The starting design is a 68-residue helical minibinder directed at D,D-heptose 1,7-bisphosphate phosphatase from Gluconobacter. All structures and binding outcomes described here are computed, and none has been measured.

Target sequence: MADDEIQALDLSGSLLRPAVFLDRDGVINRDHGWVGTRERFEWESNVRETIARIADRGYHIFIVTNQSGIARGFYSERDLEHLMDWVIDSIREYGGNVDDWRYCPIHPEAVIEKYRGTSMDRKPGPGMLLDLLQRWELCPSCCLMFGDQPSDMAAARAAGVEGVTVGPVSLAELIASREGF

Starting binder sequence: MTEEEKKELFEKIAEKYGEEFAELFVEDLEKALKAPSSEREKNKGLAKIKNQFPGMELEFKVVQDEKN

Predicted complex (target, then binder):
């Protein structure tokens, strides 16, 4: 009861809400490699129910994903956008939400020239996290990043966000056992 | 890039964003500069990178291909 009545309110009138940043591959879907279409997409166990629980607790939810399959020419940005429309719709059907998402198609060894390079957005760079933090006016120390790779943890650290490793303990297990969910 | 240029770039990025990102960024930049891309595309890439680091004075040179 008392916890439901107490929310941080900064003196500028904004209600501060924490956010959860999720990696996609290895967290939301099984990491089958180059997952750019529904054919290759397989949900991690109980992940949609888990995202619904996160949303029910009032968190903003974001997805931040490196997508070097685009750089390799395995699928297009449009293919990825179509896939993610379906992913987010399915998450919402389970009672969850995704407030926004970012992807990085840049890779230094891209076969497609326009994607060849480096970017602050490519994890372990913090660019995707920093952009979302700024756009949504979020305090980094109030946020969490869940990812399965060392690059996710490094991106979180670089953005001032606490990182939590997924695997072998699933996202569902982490959320079930963690305070504040 | 020379070893001195790589060290300076690493130190600037690492101070703000940590060593993990700085190390991979320098490595990835070196790979991108050596890739078979035109100088024009490399210069565009360098400009985009500099814009991602507001408030930093980053200096790197485009690796010149030998004249054919």
């Amino acid at each position: 009861m008392a916890d439901d009545e107490i929310q941080a309110l900064d003196l500028s009138g904004s209600l501060l809400r924490p956010a959860v940043f999720l990696d996609r591959d290895g967290v939301i879907n099984r990491d089958h490699g180059w997952v750019g279409t529904r054919e290759r997409f397989e949900w991690e166990s109980n992940v949609r129910e888990t995202i619904a629980r996160i949303a029910d607790r009032g968190y903003h939810i974001f997805i931040v994903t490196n997508q070097s399959g685009i750089a390799r020419g395995f699928y297009s940005e449009r293919d990825l956008e179509h896939l993610m429309d379906w992913v987010i719709d399915s998450i919402r059907e389970y009672g969850g939400n995704v407030d926004d998402w970012r992807y990085c198609p840049i890779h230094p060894e891209a076969v497609i020239e326009k994607y060849r390079g480096t970017s602050m957005d490519r994890k372990p760079g913090p660019g995707m996290l920093l952009d979302l933090l700024q756009r949504w006016e979020l305090c980094p120390s109030c946020c969490l990043m869940f990812g399965d790779q060392p690059s996710d943890m490094a991106a979180a650290r670089a953005a001032g966000v606490e990182g939590v490793t997924v695997g072998p303990v699933s996202l569902a297990e982490l959320i079930a056992s963690r305070e504040g969910f | 890039m020379t070893e001195e240029e790589k060290k300076e770039l690493f130190e600037k990025i690492a101070e703000k964003y940590g060593e993990e990102f700085a190390e991979l960024f320098v490595e990835d930049l070196e790979k991108a500069l050596k890739a078979p891309s035109s100088e024009r595309e490399k210069n565009k890439g360098l400009a985009k990178i500099k814009n991602q680091f507001p408030g930093m004075e980053l200096e790197f040179k485009v690796v010149q291909d030998e004249k054919n």

The binder lays its second and third helices against a surface made mostly of target loops. Its Tyr17, Phe21 and Phe53 gather around the target's Met120, while Phe25, Leu29 and Ile49 meet the target's Thr118. Binder residues Glu20, Asp28 and Lys31 form salt bridges with the target's Arg157, Arg122 and Glu109, respectively. Throughout, residues numbered above 100 belong to the target and the rest to the binder. Each mutant is built from, and compared with, the incumbent, meaning the best design so far.

## Mutant 1: L24Q+P36A

Leu24, in the binder's second helix, rests on the target's Pro124, and loop residue Pro36 makes a backbone hydrogen bond to Arg116. Is L24Q+P36A likely to harm binding?

No, it is predicted to be highly beneficial, and this mutant becomes the incumbent. Gln24 still rests on Pro124, while Ala36 only grazes Arg116. That arginine gives up its hydrogen bond with Ser37 but gains one with the Ala35 backbone, plus a salt bridge with Glu41. Gln52 adds a hydrogen bond to the Thr118 backbone. This rearranged polar network may explain the gain, though neither mutation can be credited alone.

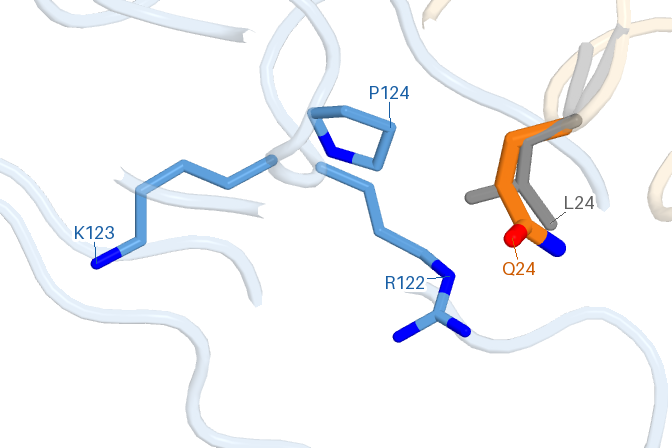
L24Q beside target residues Arg122, Lys123 and Pro124, with the old side chain gray, the new one orange and the target's residues blue. These views use one predicted model apiece and draw its polar contacts as dashes; a bond that most other predictions lack is treated as absent in the text.

## Mutant 2: E41K

Glu41, in the third helix, pairs with the target's Arg116 but lies close to the like-charged Glu113. Does the E41K mutant hold onto the target as well as the incumbent?

No, it is predicted to hold on less well. Lys41 forms a salt bridge with Glu113 and loses contact with Arg116. The arginine pairing appears to be worth more than turning the nearby repulsion into an attraction.

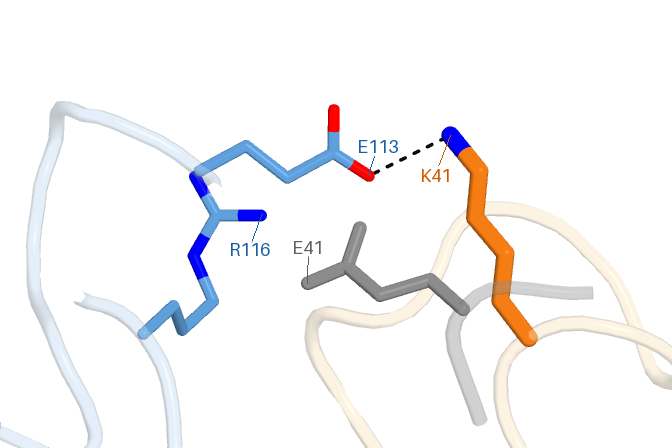
E41K with the target's Glu113 and Arg116.

## Mutant 3: K31E+F53S

Lys31, in the second helix, lies against Pro108 and Glu109, and loop residue Phe53 touches Met120. Is K31E+F53S a gain-of-affinity change?

No, predicted affinity falls sharply, and the binder cannot be placed reliably. Glu31 might repel Glu109, and a small, polar serine would cover less of Met120, but the two effects cannot be separated.

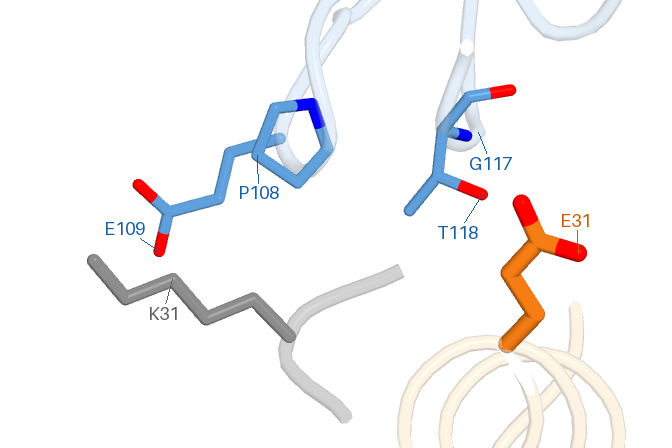
K31E, laid onto the earlier design's pose, near target residues Pro108 and Glu109.

## Mutant 4: F21V

Phe21, in the second helix, spreads across Met120, Pro124, Gly125 and Pro126. Should we expect F21V to leave binding intact, or change it?

Expect it to stay about intact, so the incumbent stands. Val21 keeps Met120 and Pro124, Phe25 now reaches Met120, and Gln52 slips off Ser119. A smaller hydrophobic group seems sufficient, perhaps because Phe25 compensates.

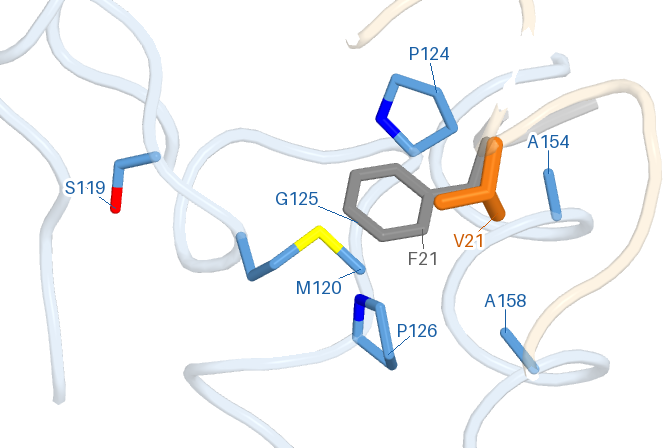
F21V among target residues including Met120, Pro124, Gly125 and Pro126.

## Mutant 5: E41H

The incumbent's Glu41 touches both Glu113 and Arg116, forming a salt bridge with the latter. Could you say whether E41H tends to improve or spoil binding?

It tends to spoil it, according to the prediction. His41 hydrogen-bonds to Glu113 but leaves Arg116. As with lysine, engaging the target's glutamate apparently fails to repay the lost salt bridge.

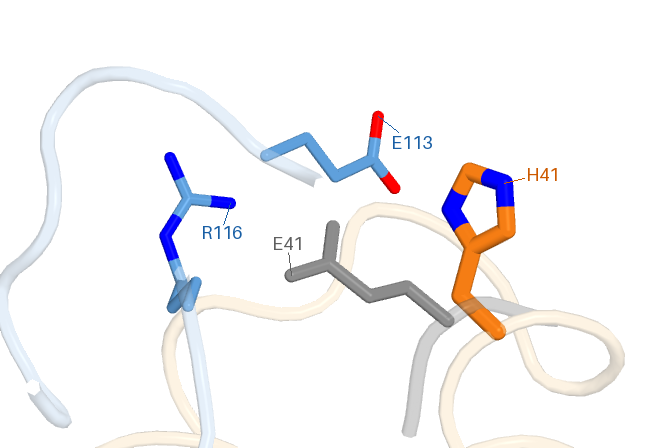
E41H with the target's Glu113 and Arg116.

## Mutant 6: E41R+Q52R

In the third helix, Glu41 pairs with Arg116, while Gln52 touches Ser119 and hydrogen-bonds to the backbone of Thr118 and Met120. With E41R+Q52R, is binding tightened or loosened?

Greatly loosened, by the look of the prediction, which yields no dependable pose. Arg41 would face a like charge in Arg116, and Arg52 may be too long to reproduce the glutamine's backbone bonds. Either or both could be responsible.

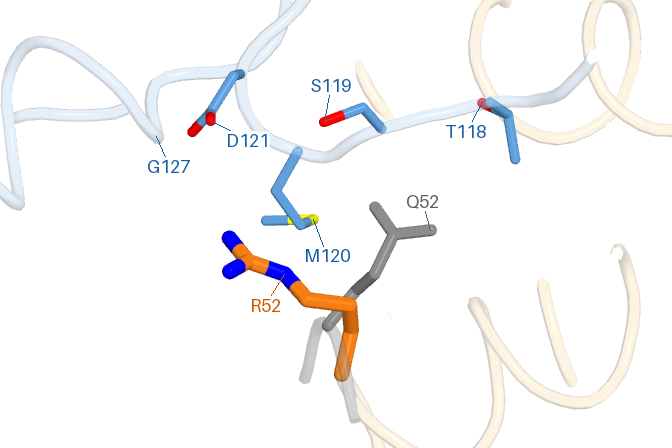
Q52R near target residues including Thr118, Ser119 and Met120.

## Mutant 7: S37W

Ser37, in the loop between the second and third helices, only brushes Glu113 and Arg116. Is S37W likely to be harmful to binding?

Yes, it is predicted to be very harmful, and no convincing complex emerges. Serine's faint contacts do not explain so large a loss. The bulky indole may crowd the target or distort the binder's loop.

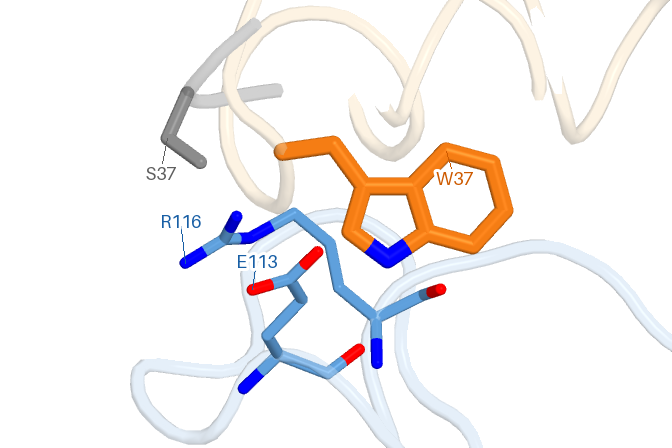
S37W, laid onto the earlier design's pose, with the target's Glu113 and Arg116.

## Mutant 8: Q24N+L29M

On the second helix, Gln24 meets Pro124 and Leu29 meets Thr118. Does the Q24N+L29M mutant still grip the target as well as before?

No, its predicted grip is far weaker, and its placement is uncertain. Both mutations look conservative, and the contacts offer no clear explanation. Asparagine might fall short of Pro124, or methionine might fit poorly beside Thr118.

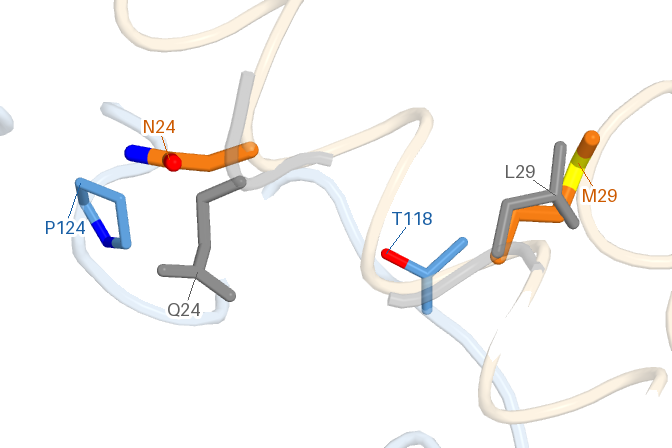
Q24N+L29M with the target's Thr118 and Pro124.

## Mutant 9: E20D

Glu20, in the second helix, touches Ala154 and forms a salt bridge with Arg157, both in a helical part of the target. Is E20D a gain-of-affinity mutation?

Yes, predicted affinity improves, and E20D joins the incumbent. Asp20 keeps both contacts, while Gln52 gains hydrogen bonds to Thr118 and the Ser119 backbone. The shorter acid may hold the same salt bridge with less flexibility to give up, or may subtly reseat the binder.

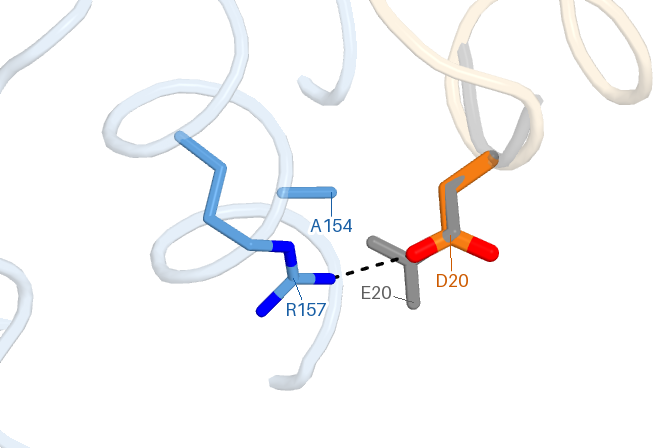
E20D with the target's Ala154 and Arg157.

## Mutant 10: F25L+K48N

Phe25, in the second helix, leans on Thr118, whereas Lys48, in the third, has no lasting contact with the target. Should we expect F25L+K48N to leave binding intact, or change it?

Expect a change for the better, and both mutations are carried forward. Leu25 still leans on Thr118, and Asn48 hydrogen-bonds to that residue's backbone, although Gln52 loses its two newest bonds. A short amide suits an exposed loop backbone, but a better fit of leucine could also contribute.

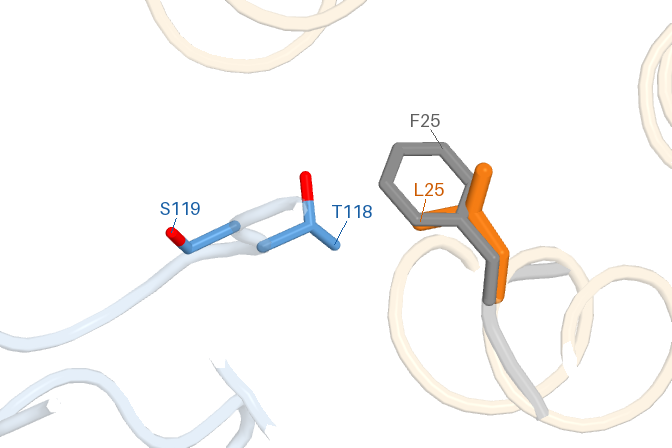
F25L with the target's Thr118 and Ser119.

## Mutant 11: D28M+A36D

Asp28, in the second helix, sits against Pro108 and forms a salt bridge with Arg122. Ala36, in the loop, scarcely reaches Arg116. Does D28M+A36D tend to improve or spoil binding?

It is predicted to spoil it badly, leaving no trustworthy pose. Methionine cannot pair with Arg122 as the acid does, which is a plausible cause, though this mutant cannot separate that from the effect of Asp36.

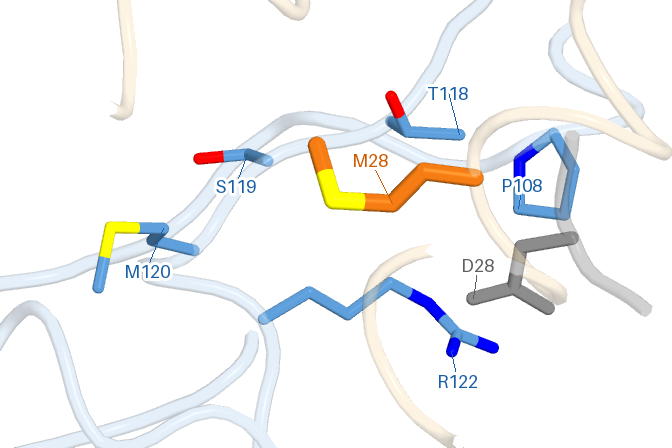
D28M, laid onto the earlier design's pose, near target residues including Pro108 and Arg122.

## Mutant 12: D20I+A35Y

Asp20 contacts Ala154 and pairs with Arg157. Ala35, at the end of the second helix, touches Arg116 and makes a backbone hydrogen bond to it. With D20I+A35Y, is binding tightened or loosened?

Seemingly neither in the prediction, so the incumbent stays. Ile20 loses the salt bridge but lies against Pro124 and Ala154. Tyr35 keeps the backbone bond and reaches Glu109, which also pairs with Lys31. These additions may offset the lost charge pair.

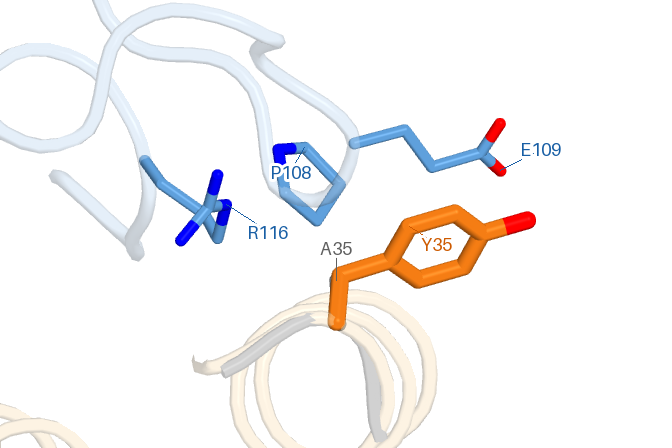
A35Y with the target's Pro108, Glu109 and Arg116.

## Mutant 13: D28M+E41V

The binder's Asp28 and Glu41 pair with the target's Arg122 and Arg116, respectively. Is D28M+E41V likely to harm binding?

Yes, the predicted harm is severe, and the binder finds no well-defined position. Both acids give way to nonpolar side chains, probably leaving two arginines without charged partners. How the cost divides is not shown by this pair.

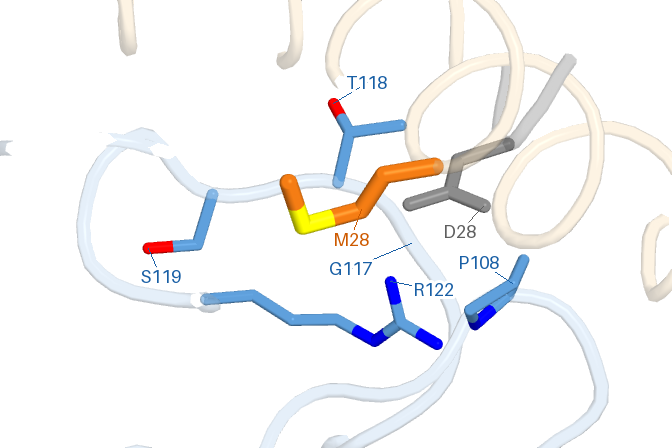
D28M, overlaid on the earlier design's pose, with target residues including Pro108, Gly117 and Arg122.

## Mutant 14: D28M+Q52T

Asp28 bridges to Arg122, and Gln52 bonds to the backbone of Thr118 and Met120. Does the D28M+Q52T mutant hold onto the target as well as before?

No, it is computed to hold on far less well, with no reliable arrangement of the complex. Besides the missing charge at position 28, threonine may be too short to reach the backbone groups that glutamine uses.

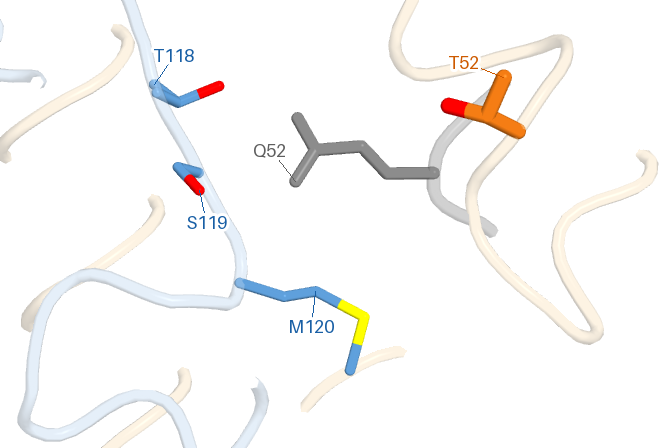
Q52T, laid onto the earlier design's pose, with the target's Thr118, Ser119 and Met120.

## Mutant 15: L29G+Q52G

Leu29 rests on Thr118, and Gln52 engages the target loop from Thr118 to Met120. Is L29G+Q52G a gain-of-affinity change?

No, it greatly reduces predicted affinity. Gly29 hardly reaches Thr118, and Gly52 makes no consistent contact. Losing the packing and hydrogen bonds probably matters, and glycine may also destabilize both helices.

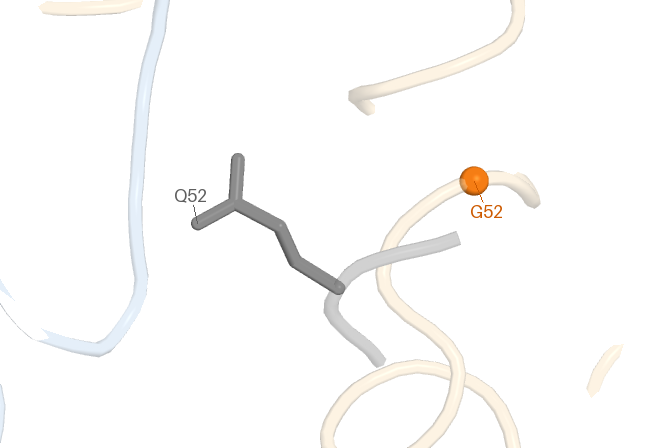
Q52G, with the old binder laid onto the new pose and no target residue close enough to be drawn.

## Mutant 16: D28M

Asp28 lies against Pro108 with its carboxylate paired to Arg122. Should we expect D28M alone to leave binding intact, or change it?

Expect a large change for the worse, with no credible docked position. This mutation suffices for a loss like those of the three double mutants containing it, so they say little about their other mutations. The salt bridge to Arg122 is probably an anchor of the interface.

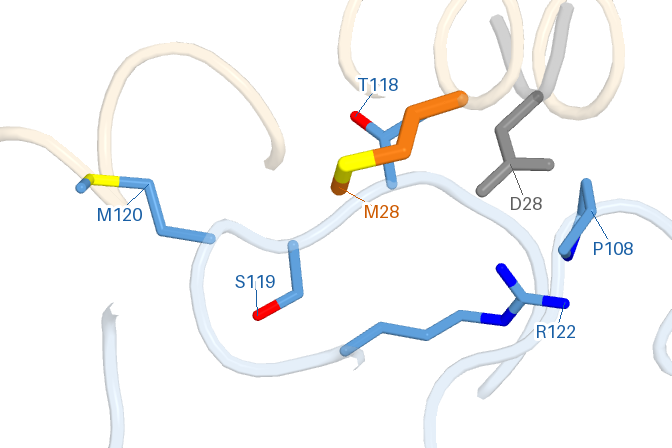
D28M, placed on the earlier design's pose, with target residues including Pro108, Met120 and Arg122.

## Mutant 17: D28K+A35Q

Asp28 pairs with Arg122, and Ala35 meets Arg116 through packing and a backbone hydrogen bond. Would you say D28K+A35Q tends to improve or spoil binding?

It spoils predicted binding severely, and the pose is unresolved. Lysine would bring a positive charge toward Arg122. That is the likelier cause, since position 35 accepts tyrosine in another mutant, but Gln35 is not tested alone.

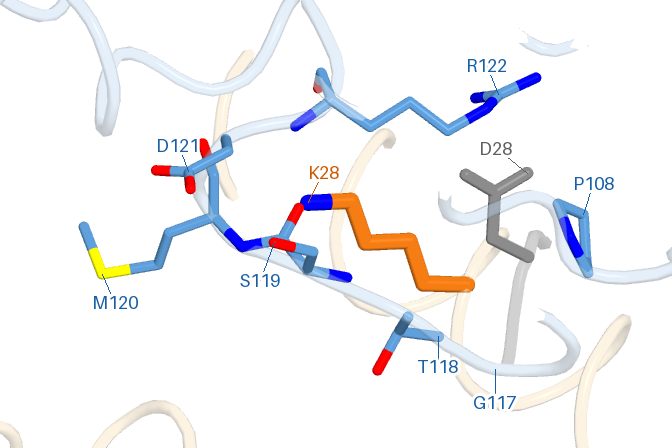
D28K, laid onto the earlier design's pose, near target residues including Pro108, Asp121 and Arg122.

## Mutant 18: L29T

Leu29, in the second helix, is one of the side chains around Thr118. With L29T, is binding tightened or loosened?

Seemingly neither, as computed, and the incumbent is kept. Thr29 only skims Thr118, suggesting that close packing here is dispensable. This casts some suspicion on Q24N and Q52G in the earlier pairs, although methionine or glycine at position 29 could carry costs of its own.

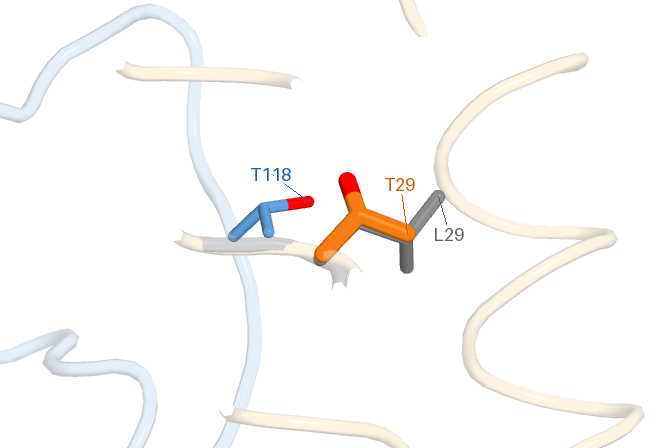
L29T with the target's Thr118.

## The resulting design

The best design overall is mutant 10, which carries E20D+L24Q+F25L+P36A+K48N relative to the start. It is predicted to bind far better than the starting design, and its interface is modelled with confidence.

Final binder sequence: MTEEEKKELFEKIAEKYGEDFAEQLVEDLEKALKAASSEREKNKGLANIKNQFPGMELEFKVVQDEKN

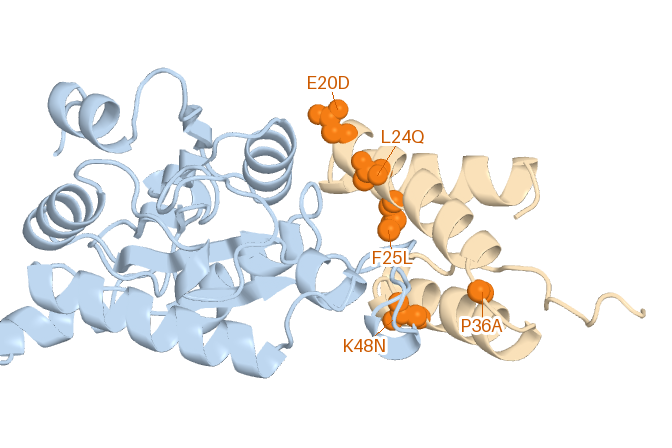
The whole final complex, with the target pale blue, the binder pale orange and the side chains that differ from the start as orange spheres.

## What this target wants

The predictions favor acids facing the target's arginines. Asp28 opposite Arg122 is the clearest case, and Glu41 opposite Arg116 is preferred despite nearby Glu113. At position 20, facing Arg157, aspartate does better than glutamate, though isoleucine is tolerated alongside Tyr35.

They also favor designs with amides, Asn48 and Gln52, that hydrogen-bond to the target's loop backbone at Thr118 and Met120. Around these, Tyr17, Phe21 and Phe53 cover Met120, while Leu25, Leu29 and Ile49 surround Thr118. This hydrophobic layer has some slack, accepting valine at 21 or threonine at 29. Gln24 against Pro124 and Ala36 in the loop are supported only as a pair, as are Leu25 and Asn48.

The predictions argue against removing or reversing the charge at 28, trading Glu41 for a partner of Glu113, or putting a bulky ring at 37. Replacing Gln52 and making the K31E+F53S or Q24N+L29M changes also look risky, although that evidence comes only from double mutants.